Nanobody variants against a prolyl-tRNA synthetase associated domain-containing protein

The target was a prolyl-tRNA synthetase associated domain-containing protein from Eubacteriales.

Target sequence: MNMDTEKRVYETLDLLEIKYYKHEHIPVYTIEDADKLEIDLKGMLCKNLFLRNRKGDIHYLIILDENKRLDLKELAKQIGSSSLSFASEYRLFRYLGLAPGSVSPFGLINDKEKEVIVLMDRDIASAEIVNFHPNVNNVTLELSYDDFEKFIRWQKNQYSFVDI

Starting nanobody, numbered sequentially along the chain: QVQLQESGGGLVQPGGSLRLSCAASGFIISVYVLSWVRQAPGEGREWVSSIEPDGSDIYYADSVKGRFTIARDNVKNTLYLLMDSLKSDDTAVYYCARADEEYPEPSWGQGTQVTVSS

Co-folded model of the target and the binder:
Amino acid sequence: MNMDTEKRVYETLDLLEIKYYKHEHIPVYTIEDADKLEIDLKGMLCKNLFLRNRKGDIHYLIILDENKRLDLKELAKQIGSSSLSFASEYRLFRYLGLAPGSVSPFGLINDKEKEVIVLMDRDIASAEIVNFHPNVNNVTLELSYDDFEKFIRWQKNQYSFVDI
Amino acid sequence: QVQLQESGGGLVQPGGSLRLSCAASGFIISVYVLSWVRQAPGEGREWVSSIEPDGSDIYYADSVKGRFTIARDNVKNTLYLLMDSLKSDDTAVYYCARADEEYPEPSWGQGTQVTVSS
């Protein structure tokens, strides 16, 4: 993760007057490392998956509860897309300015052409508080769902809700 | 559960060829970028090659370009590495890797030993 990118995230959240809490913890490299963490987070911990259609000309950022599983075939059917697959690290960097294993909705500040389509699982809209691993090694950001949606709307990327 | 099992390594003379296979289970490879990574004795892991889900984009480390060919068979759920013109510097344990959706550390297999010596 580029330190300039992280700084821009905090500057953007401050500009938008979004209240967030930064939870620092030991670095996480694997799901096993995450399972060993004993941090008491309020709200929902979200995961972020970066996808592409078959042709590779459309990219999606899907945001859902960490504990849910995504069925790519069902999602493709729901949104009317050709078959979906996970996008490469080269695409992740090109569109969101992010390193492998560090997918974050805050990478949308780097999508200047607003090409990435955001898909939000409806269940996250039911959460009062949401958490993201923007620097998946040692930081988790906590904010209200309403403020998270405010950030997403500010980015002006196309977004819609899906049922996962 | 996600499992990757590499095979096809062995002892070979310089200039020789080997074909490595990686059988995947617990997930469908057709939606993932897959990679080969190697680790020589006493060294860190070195990325070798990656292939996108549709096979359209293929990437190689400079040290192996023109000598190695990565391929995927999405029907058999298997990744391959065809290694030609092997050199002693290619001696390593070769791992098949799948990037994790959330975390920086990939899923790995147990590896297969390739030894190039006269």

All structures and outcomes described here are computed predictions that have not been verified by measurement.

1. With Ser50Asn installed, the design was predicted to be inferior to the starting nanobody, which served as the reference. Binder Ser50, in CDR2, had no stable contact with the target, and the variant could not be placed reliably, so the contacts did not explain the decline.

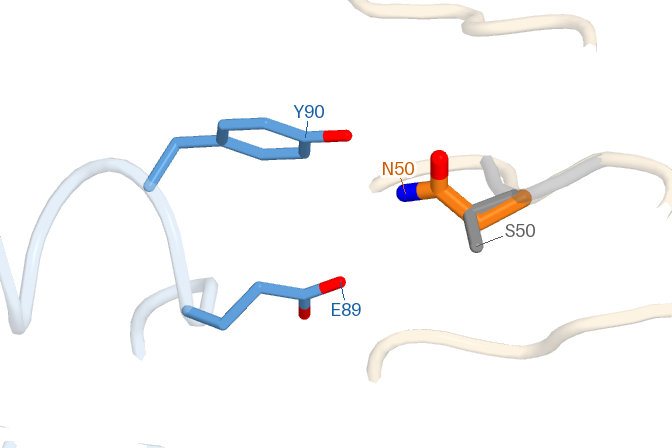
Ser50Asn overlaid on the reference pose, with the old side chain in gray, the new one in orange, and target Glu89 and Tyr90 in blue. Only one of the repeated predictions is pictured each time, with dashes for its possible hydrogen bonds; only those that persist from model to model count as bonds in the text.

2. Asp54Ser reduced predicted target engagement relative to the reference. Binder Asp54 had formed a salt bridge with target Arg52. The variant's binding mode was uncertain, but the short serine may have given up that interaction with nothing to compensate.

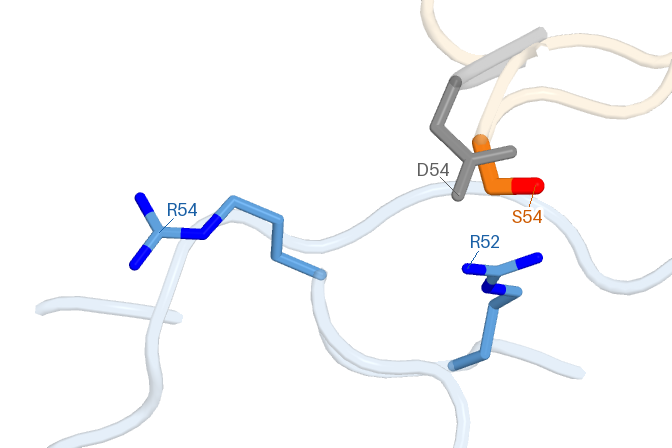
Asp54Ser overlaid on the reference pose, beside target Arg52 and Arg54.

3. Swapping in Tyr103Pro left a weaker predicted binder. In CDR3, Tyr103 had rested against target Val28, Tyr29, Thr30, Ile31 and Ala34 and hydrogen-bonded to target Glu66. No dependable pose emerged, plausibly because proline offers neither the aromatic surface nor the hydroxyl.

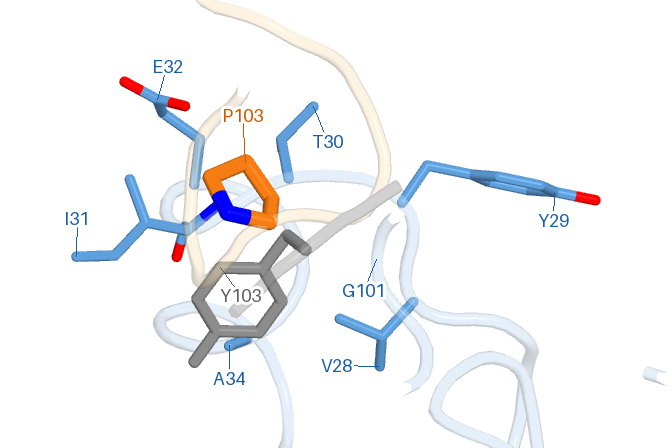
Tyr103Pro overlaid on the reference pose, near target Val28 to Glu32 and Ala34.

4. With Pro53Thr/Glu102Asn installed, the design was computed to be inferior. Binder Pro53 had touched target Ser85, while binder Glu102 lay against target Lys47, close to the like-charged target Glu66. The new complex was uncertain, and neither mutation could be blamed individually.

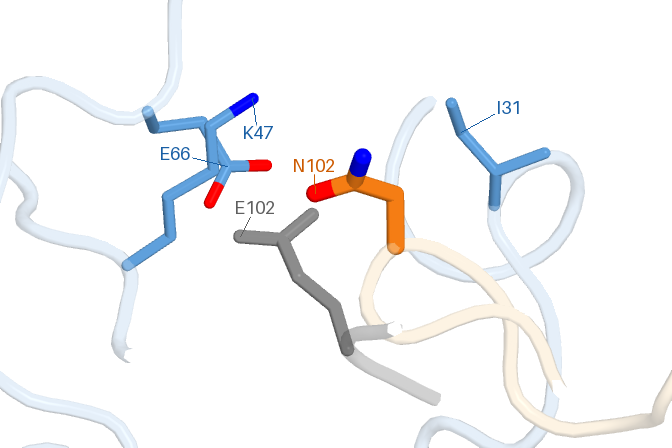
Glu102Asn overlaid on the reference pose, near target Ile31, Lys47 and Glu66.

5. Glu52Gln lowered modelled engagement. Binder Glu52 had formed salt bridges with target Arg52 and Arg91 and a hydrogen bond to target Ser88. Glutamine is similar in size but neutral, which pointed to lost charge pairing as the cause, although the variant had no reliable pose.

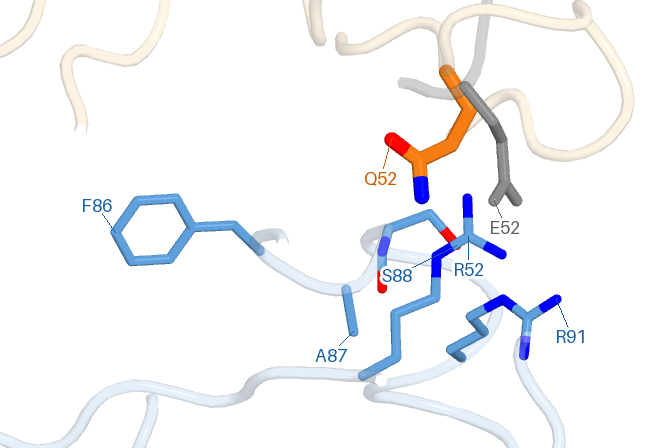
Glu52Gln with target Arg52, Ser88 and Arg91.

6. Swapping in Tyr59Phe/Glu102Lys weakened predicted binding. Binder Tyr59, which lay against target Tyr90, lost its hydroxyl. Lysine at binder position 102 could attract target Glu66 but repel target Lys47. With no trustworthy pose and both mutations present, the cause remained open.

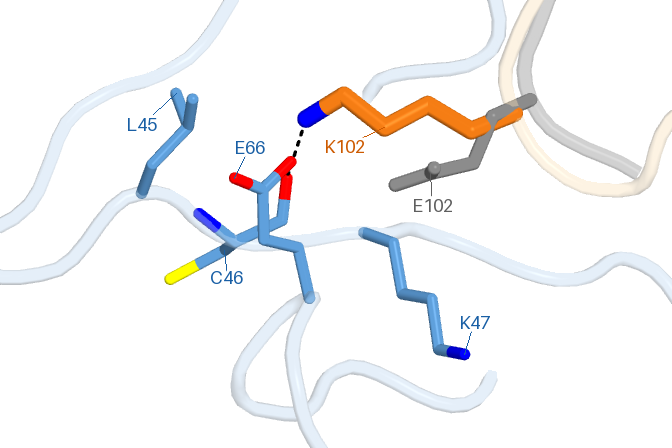
Glu102Lys with target Leu45, Cys46, Lys47 and Glu66.

7. With Tyr59Val/Glu102Leu installed, the design was predicted to be inferior. The mutations removed the ring beside target Tyr90 and the carboxylate beside target Lys47. Either loss could have mattered, but the binder could not be positioned with confidence.

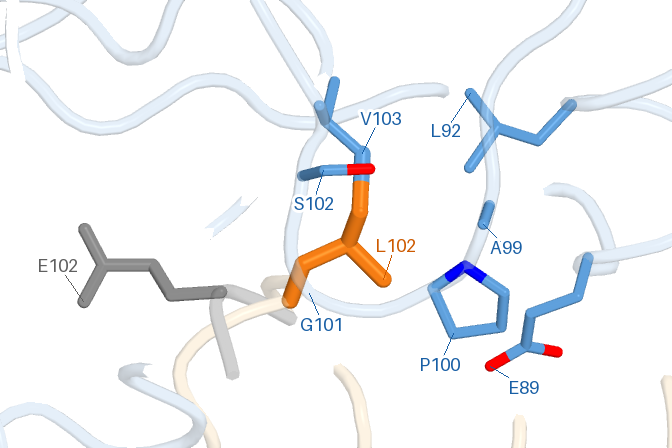
Glu102Leu with target Glu89, Leu92 and Ala99 to Val103.

8. Glu101Pro greatly improved predicted engagement, and this design became the reference. Binder Glu101 had lain against target Leu49 and Phe86, whereas proline kept only the Phe86 contact. Added contacts therefore did not explain the gain. Proline may have helped by removing a charge from a hydrophobic surface and stiffening CDR3.

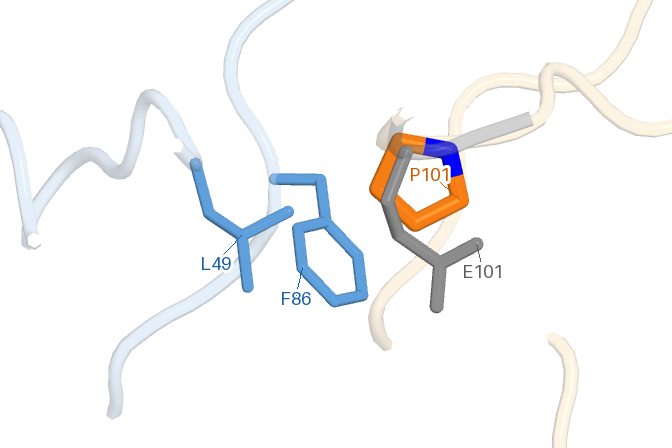
Glu101Pro with target Leu49 and Phe86.

9. Swapping in Tyr103Ser left a much weaker predicted binder. The tyrosine's packing along target Val28 to Ile31 and Ala34 disappeared, as did its hydrogen bond to target Glu66, and serine merely grazed target Arg69. Binder Glu102 also shifted from target Lys47 to Leu49, and binder Pro104 left target Gly101. The large ring probably helped to seat the whole loop.

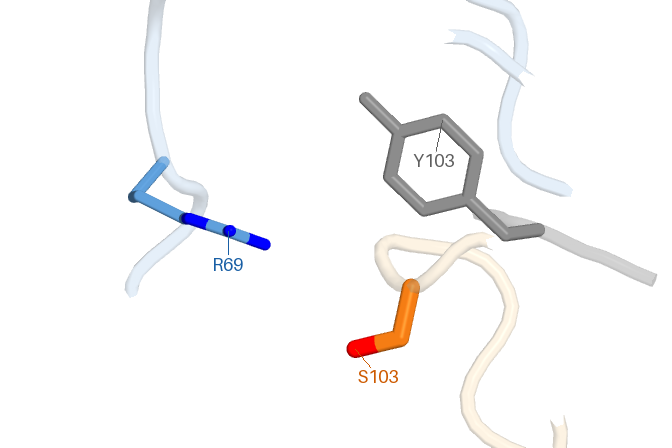
Tyr103Ser near target Arg69, with the earlier binder overlaid on the new pose.

10. With Pro53Ser/Asp54Asn installed, the design was predicted to be far superior and became the reference. Binder Ser53 hydrogen-bonded to target Ser85, where proline had only packed. Binder Asn54 gave up the salt bridge to target Arg52 and only brushed target Arg52 and Arg54. However, that Arg52 gained a salt bridge with binder Asp57 and packing from binder Glu52, while binder Pro104 reached target Val28. A rearranged polar network may explain the gain, which could not be assigned to either mutation alone.

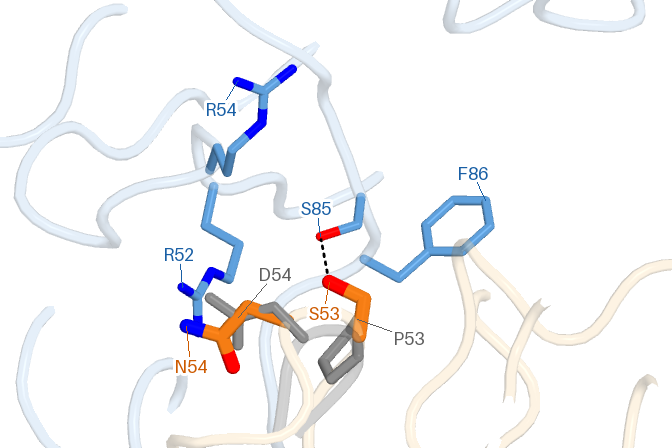
Pro53Ser/Asp54Asn with target Arg52, Arg54, Ser85 and Phe86.

11. Val31Asp/Tyr103Ser sharply reduced computed engagement. Binder Val31, in CDR1, had nestled against target Leu72, Ser85 and Phe86, with a backbone hydrogen bond to Phe86. Aspartate would probably suit this largely nonpolar patch poorly. No reliable pose was obtained, however, and Tyr103Ser had already been very damaging alone, so the cost of Val31Asp was unknown.

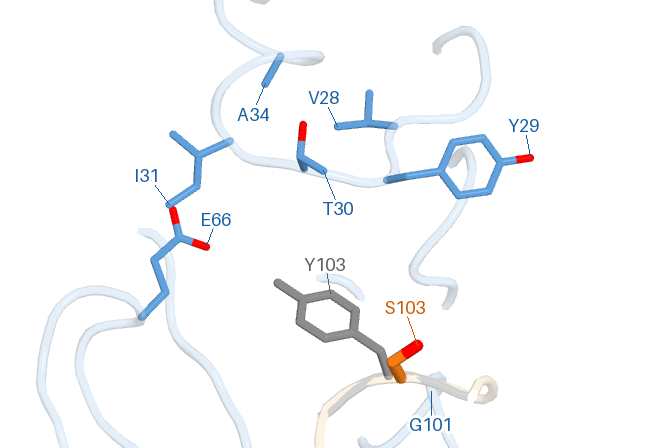
Tyr103Ser with target Val28 to Ile31, Ala34 and Glu66.

12. Swapping in Ile29Val/Pro104Leu gave a stronger predicted binder, which became the reference. Binder position 29 made no persistent contact before or after. Binder Pro104 had touched target Val28, Tyr29 and Gly101, whereas leucine covered target Val28, Tyr29 and Thr30. Binder Tyr103 left target Val28, packed against target Phe50 and Ala87, and hydrogen-bonded to the Ala87 backbone. Binder Trp47 lost contact with target Tyr90, and binder Glu102 lost a salt bridge to target Lys47. Replacing proline may have let CDR3 settle differently, although the mutations were not tested separately.

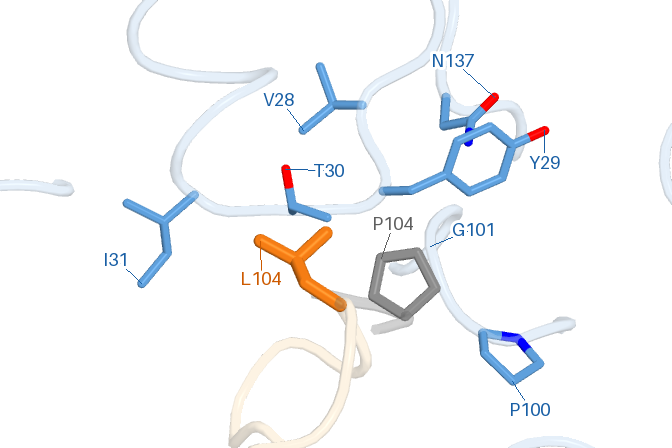
Pro104Leu with target Val28, Tyr29, Thr30 and Gly101.

13. With Glu52Asp installed, the design was modelled as inferior. Aspartate kept the salt bridge to target Arg52 but no longer engaged target Arg91 or Ser88. Binder Tyr59 and Tyr103 also lost their hydrogen bonds to target Ser88 and Ala87, respectively. New contacts, including a hydrogen bond from binder Ser56 to target Arg52, did not compensate. The site appeared to need glutamate's reach as well as its charge.

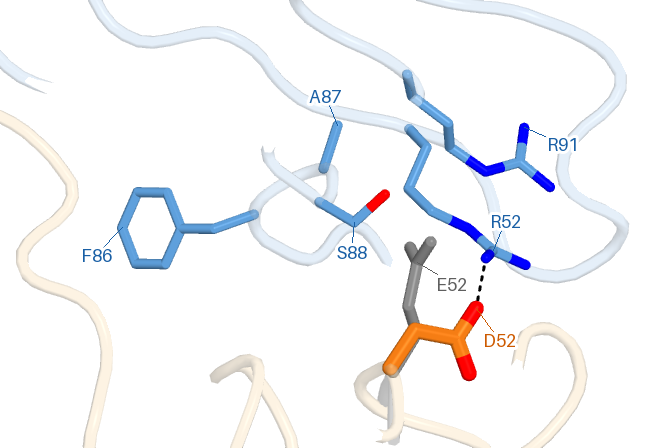
Glu52Asp with target Arg52, Ser88 and Arg91.

14. Tyr32Val/Tyr103Pro greatly reduced predicted engagement. Binder Tyr32 had leaned on target Phe86. Binder Tyr103 had sat among target Phe50, Ala87, Glu89, Leu92, Pro100 and Val103, with a main-chain hydrogen bond to target Gly101. The variant had no dependable pose. Proline probably could not fill the tyrosine's site, while the contribution of Tyr32Val remained unresolved.

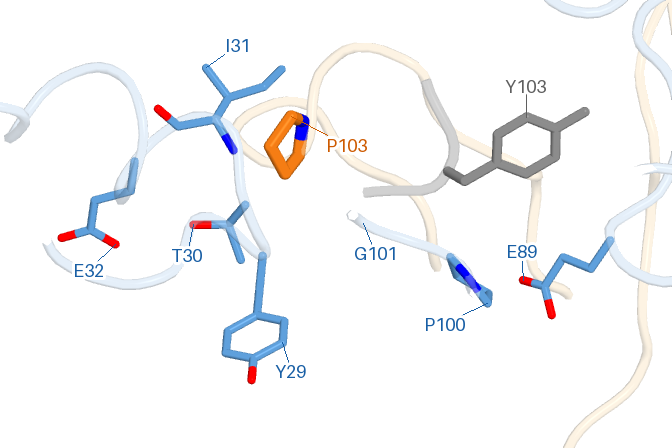
Tyr103Pro overlaid on the reference pose, near target Tyr29 to Glu32, Glu89, Pro100 and Gly101.

15. Swapping in Asn54Arg/Leu104Val left a weaker predicted binder. Binder Asn54 had hydrogen-bonded to the backbone of target Arg54, whereas the new arginine lay against that residue and brought positive charges together. The shorter binder Val104 scarcely reached target Tyr29, and binder Glu105 lost its backbone hydrogen bond to the same residue. Charge repulsion, poorer packing or both may have been responsible.

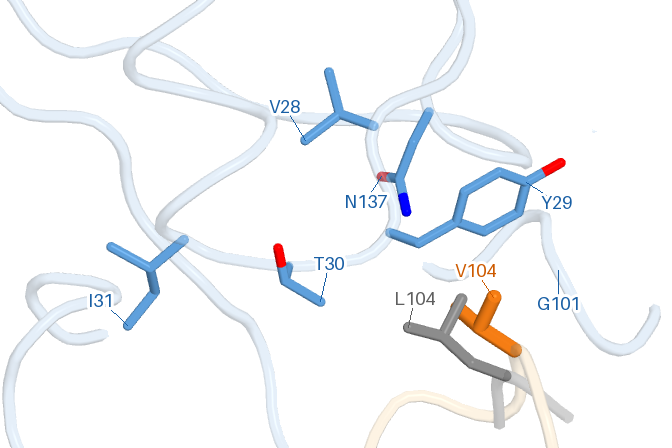
Leu104Val with target Val28, Tyr29 and Thr30.

16. With Glu105Ala installed, the design was predicted to be roughly equivalent, and the reference was kept. Alanine lost the contact with target Thr30 but retained the main-chain hydrogen bond to target Tyr29. This suggested that the backbone mattered more than the side chain at this position.

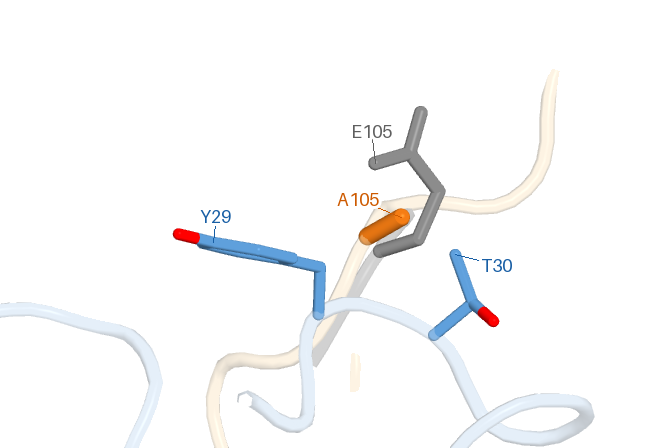
Glu105Ala with target Tyr29 and Thr30.

17. Glu52Gln, made in the current reference, sharply reduced modelled engagement. Glutamine still touched target Arg52 and formed hydrogen bonds to the target backbone at Phe86 and Ser88, but the salt bridges to target Arg52 and Arg91 were gone. Binder Tyr103 also lost its packing against target Ala87. Neutral hydrogen bonds apparently could not replace a carboxylate between these arginines.

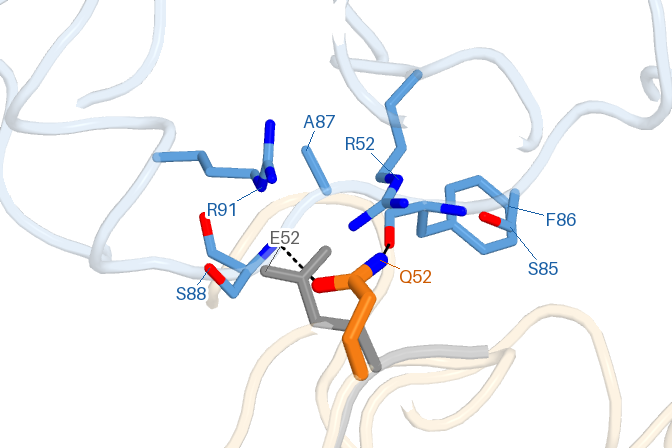
Glu52Gln with target Arg52, Phe86, Ser88 and Arg91.

18. Swapping in Pro101Gly weakened predicted binding. Proline had rested on target Phe86, whereas glycine only skimmed target Leu49 and Phe86. Binder Tyr103 gained a hydrogen bond to the backbone of target Phe50, but binder Tyr59 lost its bond to target Ser88. Because glycine is also uncharged, proline's advantage probably involved its nonpolar ring or its rigidity.

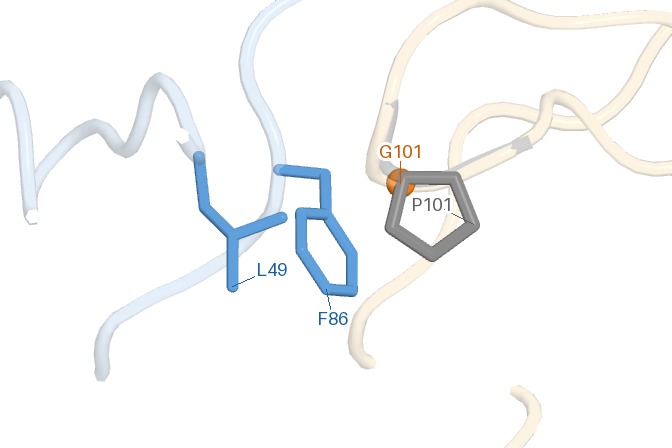
Pro101Gly with target Leu49 and Phe86.

The best design overall was design 12, which carried Ile29Val/Pro53Ser/Asp54Asn/Glu101Pro/Pro104Leu. It was predicted to bind far better than the starting nanobody, and its interface was modelled with confidence.

Final sequence: QVQLQESGGGLVQPGGSLRLSCAASGFIVSVYVLSWVRQAPGEGREWVSSIESNGSDIYYADSVKGRFTIARDNVKNTLYLLMDSLKSDDTAVYYCARADPEYLEPSWGQGTQVTVSS

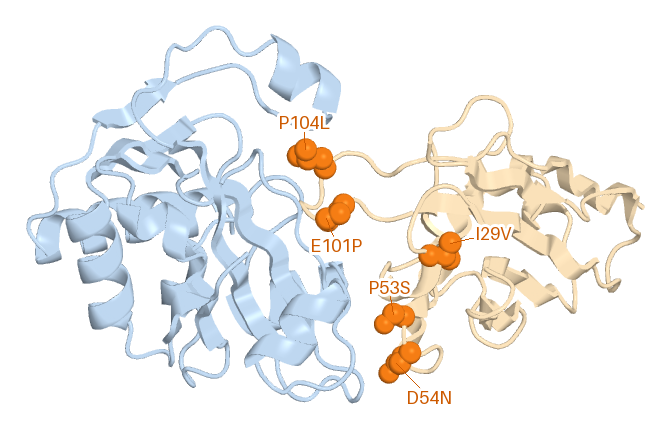
The final complex, with the target in pale blue, the binder in pale orange and the side chains that differ from the start as orange spheres.

For this target, the predictions most clearly favored glutamate at binder position 52, able to reach target Arg52 and Arg91, and tyrosine at binder position 103, seated beside target Phe50 and Ala87. They also favored proline at binder position 101 against target Phe86, a residue further covered by binder Val31 and Tyr32. Small, neutral polar residues at binder positions 53 and 54 were preferred as a pair, with binder Asp57 supplying additional negative charge and binder Tyr59 lying against target Tyr90. Leucine at binder position 104 appeared to suit target Val28 to Thr30, although the evidence came only from paired mutations, while binder position 105 contributed through its backbone and tolerated alanine.

In the binder, the predictions disfavored neutralizing or shortening Glu52, replacing Tyr103 with serine or proline, and placing glutamate or glycine at 101, asparagine at 50 or serine alone at 54. Aspartate at 31, valine at 32 or 104, threonine at 53, arginine at 54 and replacements of Tyr59 or Glu102 were disfavored less certainly, because each was tried only alongside another mutation.